# Design review: a nanobody against a DUF167 protein

The target, a DUF167 domain-containing protein from Betaproteobacteria: MNVHARPGAKKDAVAGIFDNKLKVALAAPPVDGKANAKLCAFLAKKIGTAKSGVTLISGETSRDKRVRISGVAPEAVLKALSPEEN

The starting nanobody: QVQLVESGGSLVQPGGSLRLSCAASGRTDSILIVGWFRQAPGKEREFVAAIIWEGSSANYADSAKGRFTLSRDNTKNTVYLQMNSLKPDDTAVYYCAALALTEKLLKTGKYNYWGQGTQVTVSS

The two are predicted to dock like this:
């Protein structure tokens, strides 16, 4: 799944889809190591899979990232893509 | 802009096996989920199975569980539906569909790209 990560936000949130990428705001400093771990943990919690069920496969040092999703039905992934309303 | 082409549909005897293929091209990096659907004459199109494109998790309709297996070749943009223990009730046109990351996806929650279908006929 293509992700565009935006660190330095007030809270972790799905912010929509743009340019075939899921936009994700992260309440983390723009230090890639912390932002990457928080991205995967946020998506895993939102999807309802284990922490290891979302892994970074590319874009470790980029805002444009690609993740692998496992341990859930495809429908759970669609639910996780809904933007945060609050 | 994703194109999907199904292949492998044919005539088989009851109890037989078939492997369907769905080859994706174009913006395949935008694909989130690939699903298989089928439509028998005079019936509504029904869900068969789906798989996460970047993952290995799949789910199946009750009619497919234990008989059908969905997989992806990570080196190709191709999804396979292995159909075993085929029954006359499995006779249908089988469609491959993709859920791609588009701005419309969040509004519709529906598969936005469809193949033309491949005919599967299970008859003695």
């Amino acid at each position: 799944m293509n992700v565009h990560a935006r660190p330095g936000a007030k809270k972790d949130a799905v912010a929509g889809i743009f340019d075939n990428k899921l936009k994700v705001a992260l309440a983390a400093p723009p230090v890639d190591g912390k932002a990457n771990a928080k991205l995967c943990a946020f998506l895993a919690k939102k999807i309802g899979t284990a922490k290891s069920g979302v892994t970074l496969i590319s874009g470790e040092t980029s805002r444009d990232k690609r993740v692998r999703i496992s341990g859930v039905a495809p429908e759970a992934v669609l639910k996780a893509l809904s933007p945060e309303e609050n | 802009q994703v194109q999907l082409v199904e292949s492998g549909g044919s005539l088989v005897q009851p109890g037989g096996s078939l492997r369907l293929s769905c080859a994706a091209s174009g913006r395949t990096d935008s694909i989130l989920i690939v699903g298989w659907f089928r439509q028998a004459p005079g019936k509504e199109r029904e869900f068969v199975a789906a798989i996460i494109w970047e993952g290995s998790s799949a789910n199946y309709a009750d009619s497919a569980k234990g008989r059908f297996t969905l997989s992806r070749d990570n080196t190709k943009n191709t999804v396979y539906l292995q159909m075993n223990s085929l029954k006359p009730d499995d006779t249908a046109v089988y469609y491959c569909a993709a859920l791609a990351l588009t701005e419309k996806l969040l509004k519709t929650g529906k598969y936005n790209y469809w193949g033309q279908g491949t005919q599967v006929t299970v008859s003695s």

The site combines a hydrophobic helix face (target P74, V77, L78 and L81) with neighboring strands and loops. The binder's CDR1 lies against target M1, N2 and N20. CDR2 forms a salt bridge with target R66, pairs with the backbone of target I69 and covers the start of the helix. CDR3 lays leucines across target I17, L78 and L81.

All structures and binding outcomes here are computed rather than measured. Each variant is compared with the working design, the best one up to that point. Target residues are labeled as such, and all others belong to the binder.

## I52F and T102F

I52 in CDR2 rests against target I69, P74 and V77, while T102 in CDR3 grazes target I17 and N20. The variant looks like a worse binder than the starting design in the prediction.

F52 adds target V72 and A73, and F102 meets target N20, but E54 loses its backbone hydrogen bond to target I69. The ring at 52 may crowd CDR2 off that strand, though either substitution could be responsible.

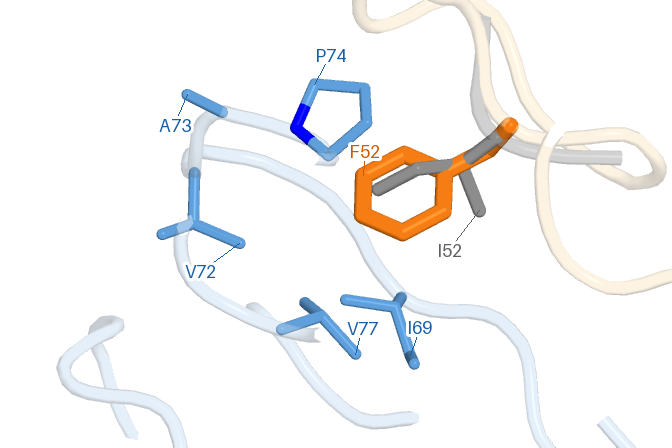
I52F beside target I69, P74 and V77, with the old side chain gray, the new one orange and target residues blue. These views use one predicted model apiece and draw its polar contacts as dashes; the discussion ignores those that don't recur across predictions.

## D29L and L99Y

D29 in CDR1 hydrogen-bonds to target N2 and R66, and L99 in CDR3 touches target L78. If tested, this pair is expected to come out about level with the working design, and it is not kept.

L29 trades the hydrogen bonds for packing against target R66, and Y99 still reaches target L78. Both substitutions may be tolerated, or their effects may cancel.

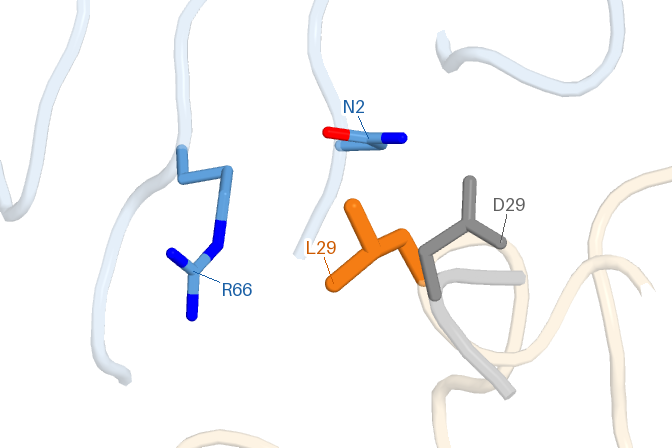
D29L near target N2 and R66.

## T102V and K104E

In CDR3, T102 only brushes target I17 and N20, and K104 has no lasting contact. Modeling suggests that the binder gains affinity, and both substitutions enter the working design.

V102 remains peripheral and E104 finds no steady partner, so the contacts do not explain the gain.

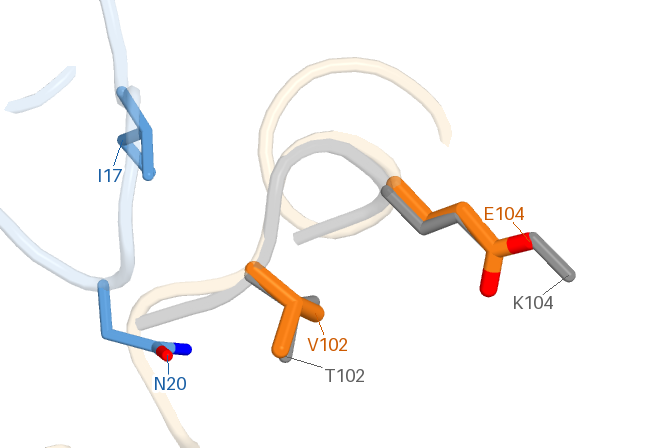
T102V and K104E with target I17 and N20.

## I52A and S57R

I52 covers target I69, P74 and V77, and S57, also in CDR2, hydrogen-bonds to the backbone of target G71 and V72. The modeled variant looks like a far worse binder than the working design.

A52 hardly reaches target P74, R57 leans on target V72 without the serine's hydrogen bonds, and the backbone pairing with target I69 disappears. Lost hydrophobic packing and lost polar anchoring probably both contribute.

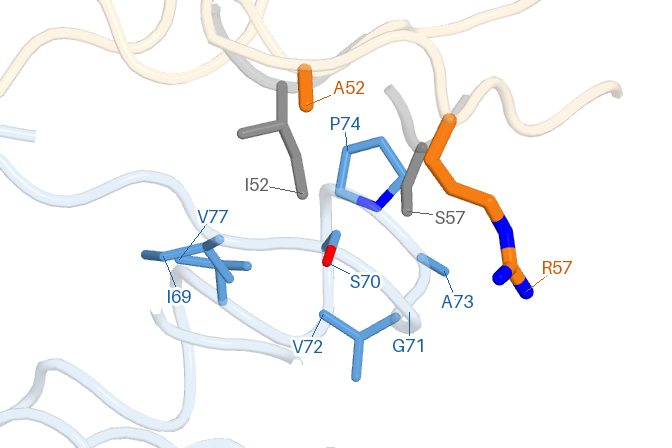
S57R and I52A along target I69 through P74, and target V77.

## E54D

E54 in CDR2 touches target I57, forms the salt bridge with target R66 and pairs with the backbone of target I69. E54D is predicted to come out ahead of the working design, and it is carried forward.

D54 keeps those interactions, packs against target R66 and adds a hydrogen bond to the backbone of target M1. D29 also gains a backbone hydrogen bond to target R66. Aspartate is one methylene shorter, which seems to seat the same charge more snugly.

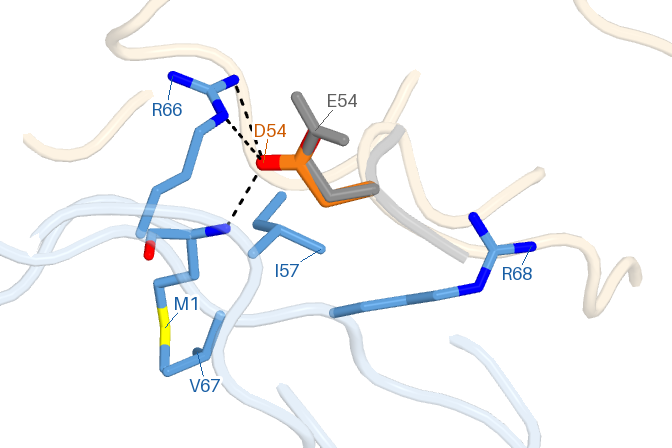
E54D among target M1, I57 and R66.

## D29H and G109W

D29 bonds to target N2 and R66, while G109 in CDR3 lies just within reach of target L78. Modeling suggests a large loss of affinity.

No reliable binding arrangement emerges, leaving no contacts to inspect. Since position 29 accepts leucine in an earlier pair, a bulky tryptophan beside the helix is the likelier cause, but histidine is not cleared.

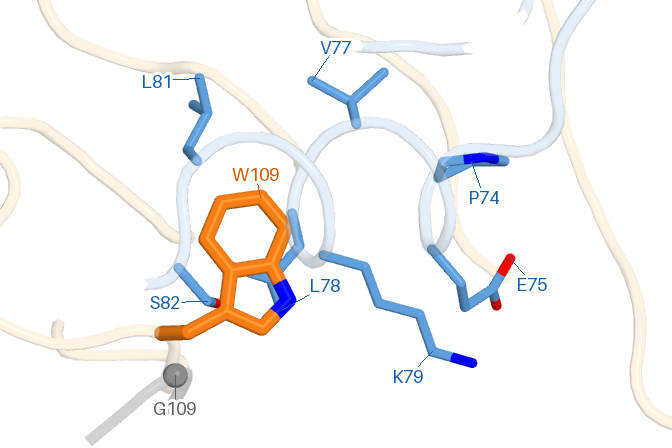
G109W near target L78 and the surrounding helix, with the variant laid onto the earlier design's pose.

## W53E and L101Q

W53 in CDR2 skims target R66. L101 in CDR3 sits against target I17, N20 and K21, with a backbone hydrogen bond to target N20. This variant looks like a much weaker binder in the prediction.

It cannot be placed on the target with confidence. Glutamine may be too polar for the leucine's niche, and W53 may help shape its loop, but the effects are not separated.

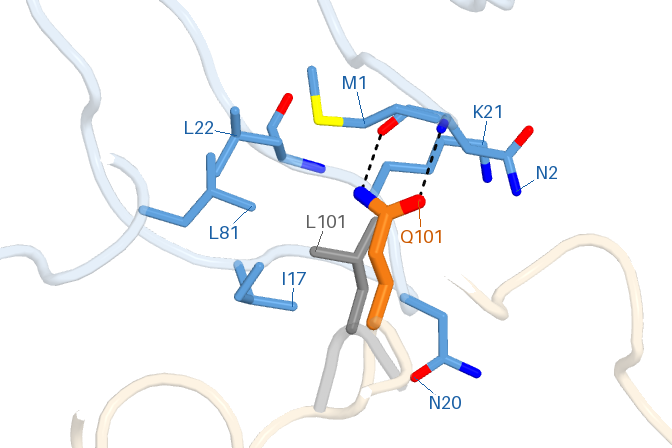
L101Q among target I17, N20, K21 and L22.

## I52G and L99Y

I52 contacts target I69, P74 and V77, and L99 contacts target L78. In a test, the variant would be expected to fall far behind the working design.

Its position on the target is uncertain. L99Y appears earlier without net cost, so suspicion falls on glycine, which removes the hydrophobic side chain and loosens the backbone.

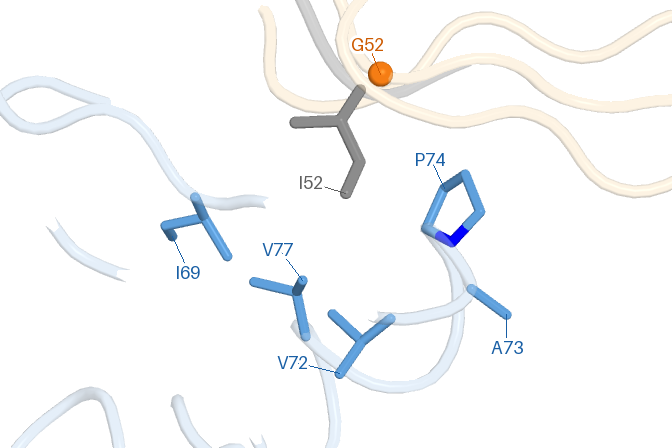
I52G facing target I69, P74 and V77.

## I52F and L106F

I52 occupies the patch around target P74, while L106 in CDR3 meets target G16, I17, L81 and P83. Modeling suggests that the binder loses affinity.

F52 adds target A73. F106 shifts toward target V14 and L22, leaving target L81 and P83, and D29 loses hydrogen bonds to target N2 and R66. The larger rings may nudge the binder out of its earlier fit.

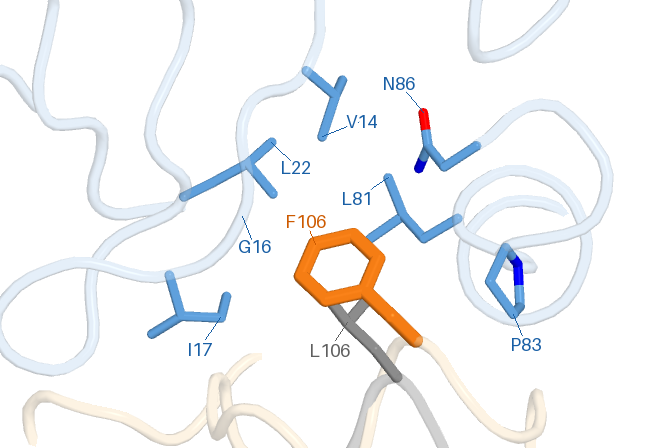
L106F with target V14, G16, I17, L22, L81 and P83.

## D54E and S56G

D54 engages target M1, I57, R66 and I69, and nearby S56 only grazes target I69. The computed variant looks like a worse binder than the working design.

E54 keeps the salt bridge but loses the bond to target M1 and the packing against target R66. G56 has no stable contact, and S57 loses its bond to target V72. This agrees with the earlier preference for aspartate, although glycine may add to the cost.

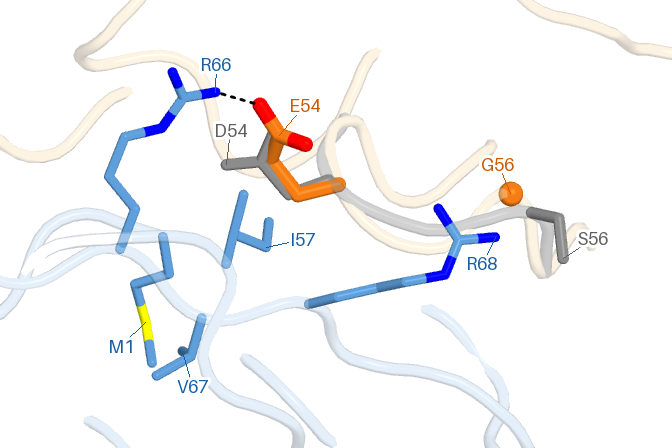
D54E and S56G near target M1, I57 and R66.

## L99R and L101I

L99 lies against target L78, and L101 against target I17, N20 and K21. This pair is predicted to come out far behind the working design.

The model settles on no dependable complex. Arginine brings charge to a hydrophobic contact, and isoleucine branches closer to a backbone that bonds to target N20. Either could disrupt CDR3.

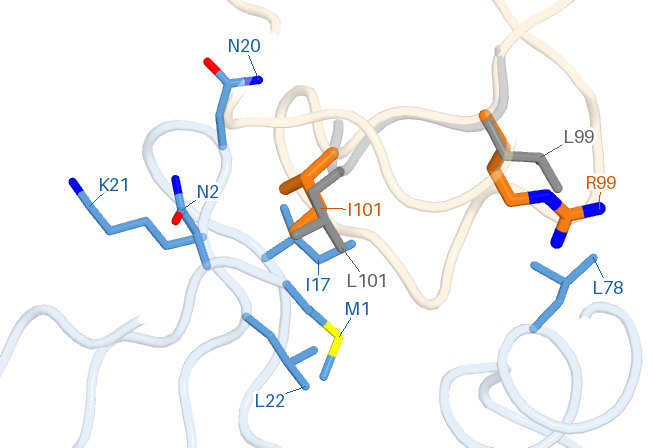
L101I and L99R near target I17, N20 and L78, with the variant laid onto the earlier design's pose.

## L32F and I52A

L32 in CDR1 touches target M1 and V77, beside I52 on target I69, P74 and V77. Modeling suggests a steep drop in affinity.

The binding geometry is unresolved. Every variant that shrinks I52 fares badly, and a larger neighbor apparently does not make up for the missing side chain.

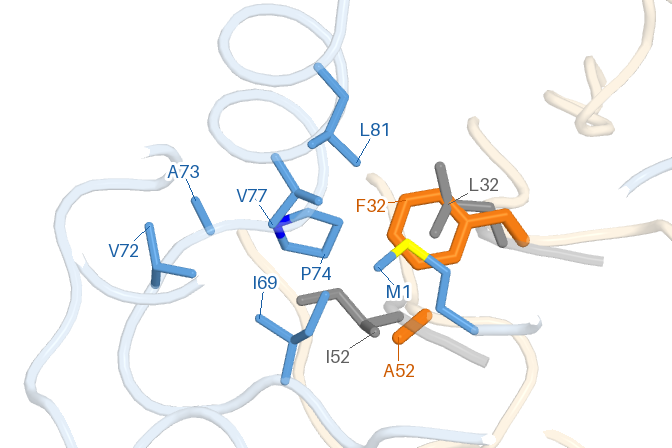
L32F and I52A around target M1, I69, P74 and V77.

## G55D

G55 in CDR2 makes only glancing contact with target R68 and I69. G55D looks like a worse binder in the model.

D55 reaches target R68 and S70, but I52 loses target I69 and V77, and D54 loses its backbone pairing with target I69. Adding this side chain seems to displace the loop, trading central contacts for peripheral ones.

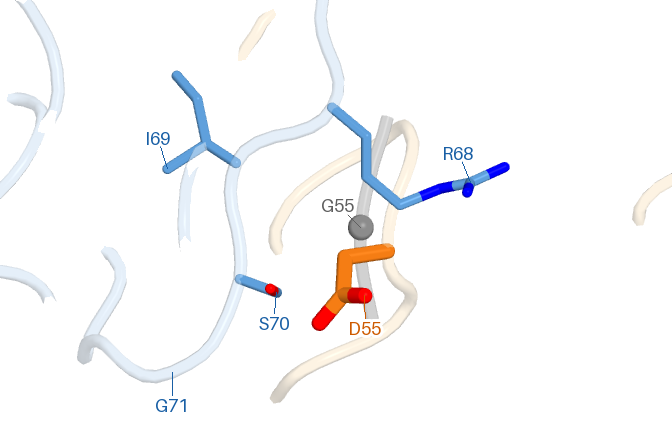
G55D beside target R68, I69, S70 and G71.

## S56N and E103L

S56 lightly touches target I69, as E103 in CDR3 does target I17. The variant is expected to come out ahead if tested, and it becomes the working design.

N56 stays marginal, while L103 settles against target I17 and P83. I33 gains target L78 and L101 gains target M1, although some contacts go, including the N59 bond to target E75. Replacing a charge with a hydrophobic side chain at 103 is a plausible explanation, but neither substitution is tried alone.

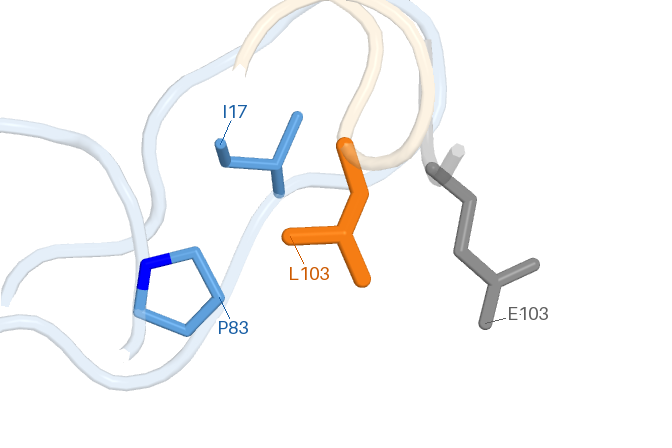
E103L with target I17 and P83.

## S30P and L106I

S30 in CDR1 touches target N20. L106 now contacts target I17 and L81 and makes a backbone hydrogen bond to target S82. Modeling suggests that much affinity is lost.

P30 adds target N2, but D29 loses its hydrogen bonds to that residue. I106 meets target G16, I17 and P83 and gives up target L81 and S82. Proline's rigidity and isoleucine's branching may each reshape a loop.

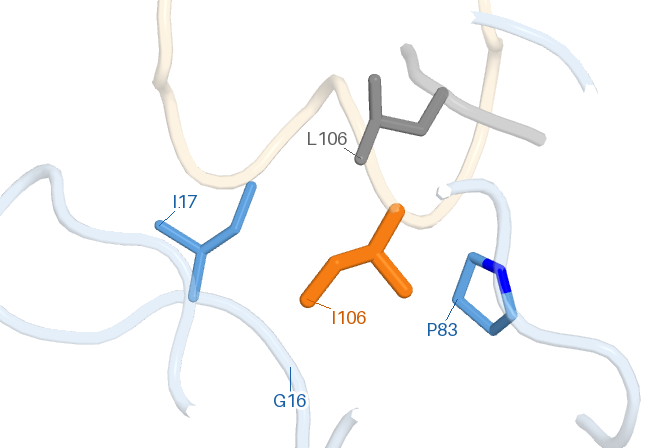
L106I near target G16, I17 and P83, with the old binder laid onto the new pose.

## I52L and G109S

I52 now spans target I69, V72, P74 and V77, and G109 sits at the fringe of target L78. The variant looks like a far poorer binder in the prediction.

L52 loses only target V72 and S109 has no persistent contact, while L101 leaves target M1 and L103 leaves target P83. These modest shifts do not fully explain so large a loss. Isoleucine's shape or glycine's backbone freedom may matter.

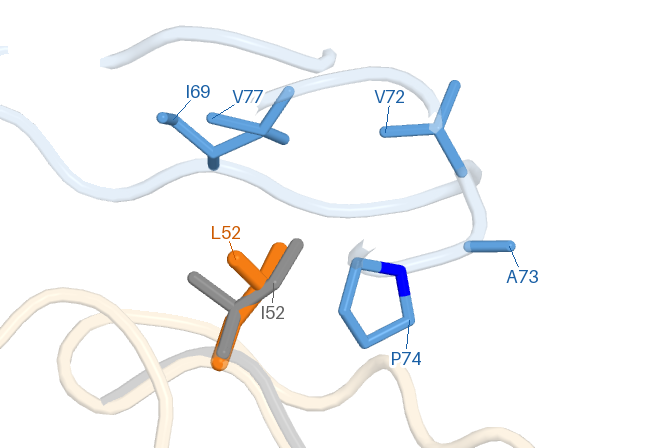
I52L against target I69, V72, P74 and V77.

## R27H and S57H

R27 in CDR1 hydrogen-bonds to target N20, and S57 to the backbone of target G71 and V72. The pair is predicted to finish far behind the working design.

H27 loses steady contact, and H57 rests on target V72 and A73 without hydrogen bonding. Histidine probably matches neither arginine's reach nor serine's close fit.

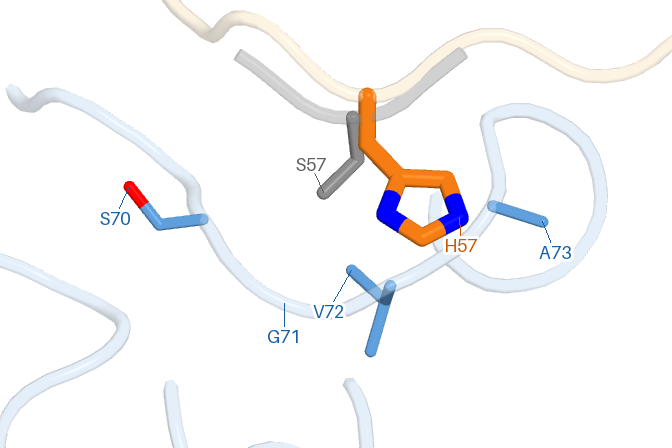
S57H along target S70, G71, V72 and A73.

## S57N and L103Y

S57 bonds to the backbone of target G71 and V72, while L103 touches target I17 and P83. Modeling suggests that the binder roughly retains its affinity, and the working design stays unchanged.

N57 keeps the bond to target G71, Y103 keeps target P83, and N59 regains its bond to target E75. Unlike arginine or histidine, asparagine appears to preserve part of serine's role.

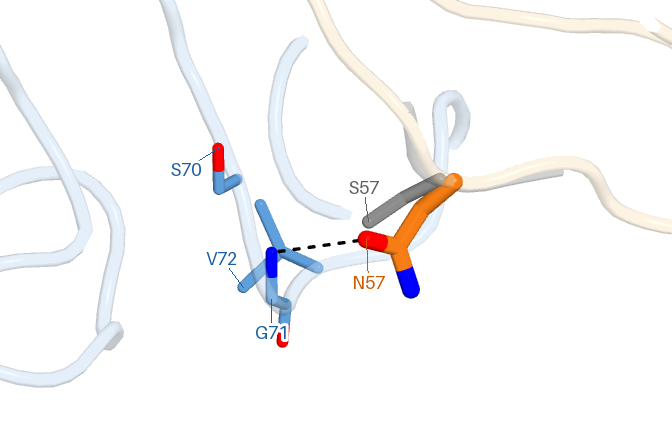
S57N beside target S70, G71 and V72.

## The final design

The best design overall carries E54D, S56N, T102V, E103L and K104E: QVQLVESGGSLVQPGGSLRLSCAASGRTDSILIVGWFRQAPGKEREFVAAIIWDGNSANYADSAKGRFTLSRDNTKNTVYLQMNSLKPDDTAVYYCAALALVLELLKTGKYNYWGQGTQVTVSS

It is predicted to bind far better than the starting nanobody, and its interface is modeled with confidence.

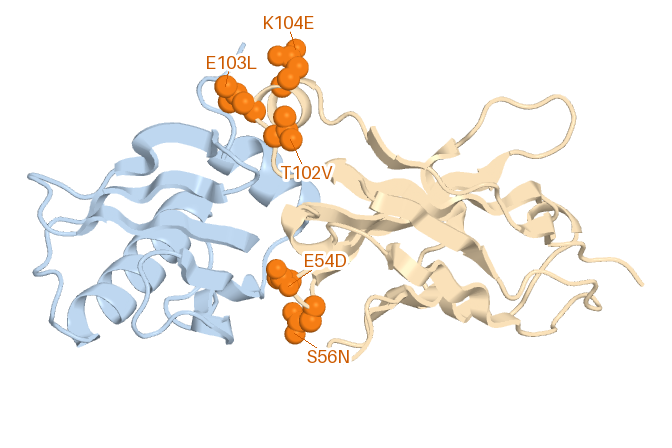
The final complex, with the target pale blue, the binder pale orange and side chains that differ from the start as orange spheres.

## What this target wants

In CDR2, the predictions favor isoleucine at 52 on the patch formed by target I69, P74 and V77. They favor aspartate at 54 beside target M1 and R66, the only gain traced to a single substitution. Glycine at 55 seems to preserve the backbone pairing with target I69, and position 57 appears to need a small hydrogen-bonding side chain facing target G71.

In CDR3, they favor hydrophobic coverage of target I17 and the helix, with leucines at 99, 101, 103 and 106, although tyrosine appears tolerable at 99 and 103. V102 and E104 are favored as a pair, without a clear structural reason. In CDR1, nothing tried improves on the polar contacts with target N2 and N20 or on L32 against target M1.

The predictions argue against resizing or reshaping I52, putting aspartate at 55 or a large residue at 57, charging position 99, and replacing L101, L106 or G109. Most of these cautions come from paired substitutions, so individual blame remains uncertain. Even so, every variant that swaps leucine and isoleucine fares far worse, and such swaps should not be assumed harmless at this site.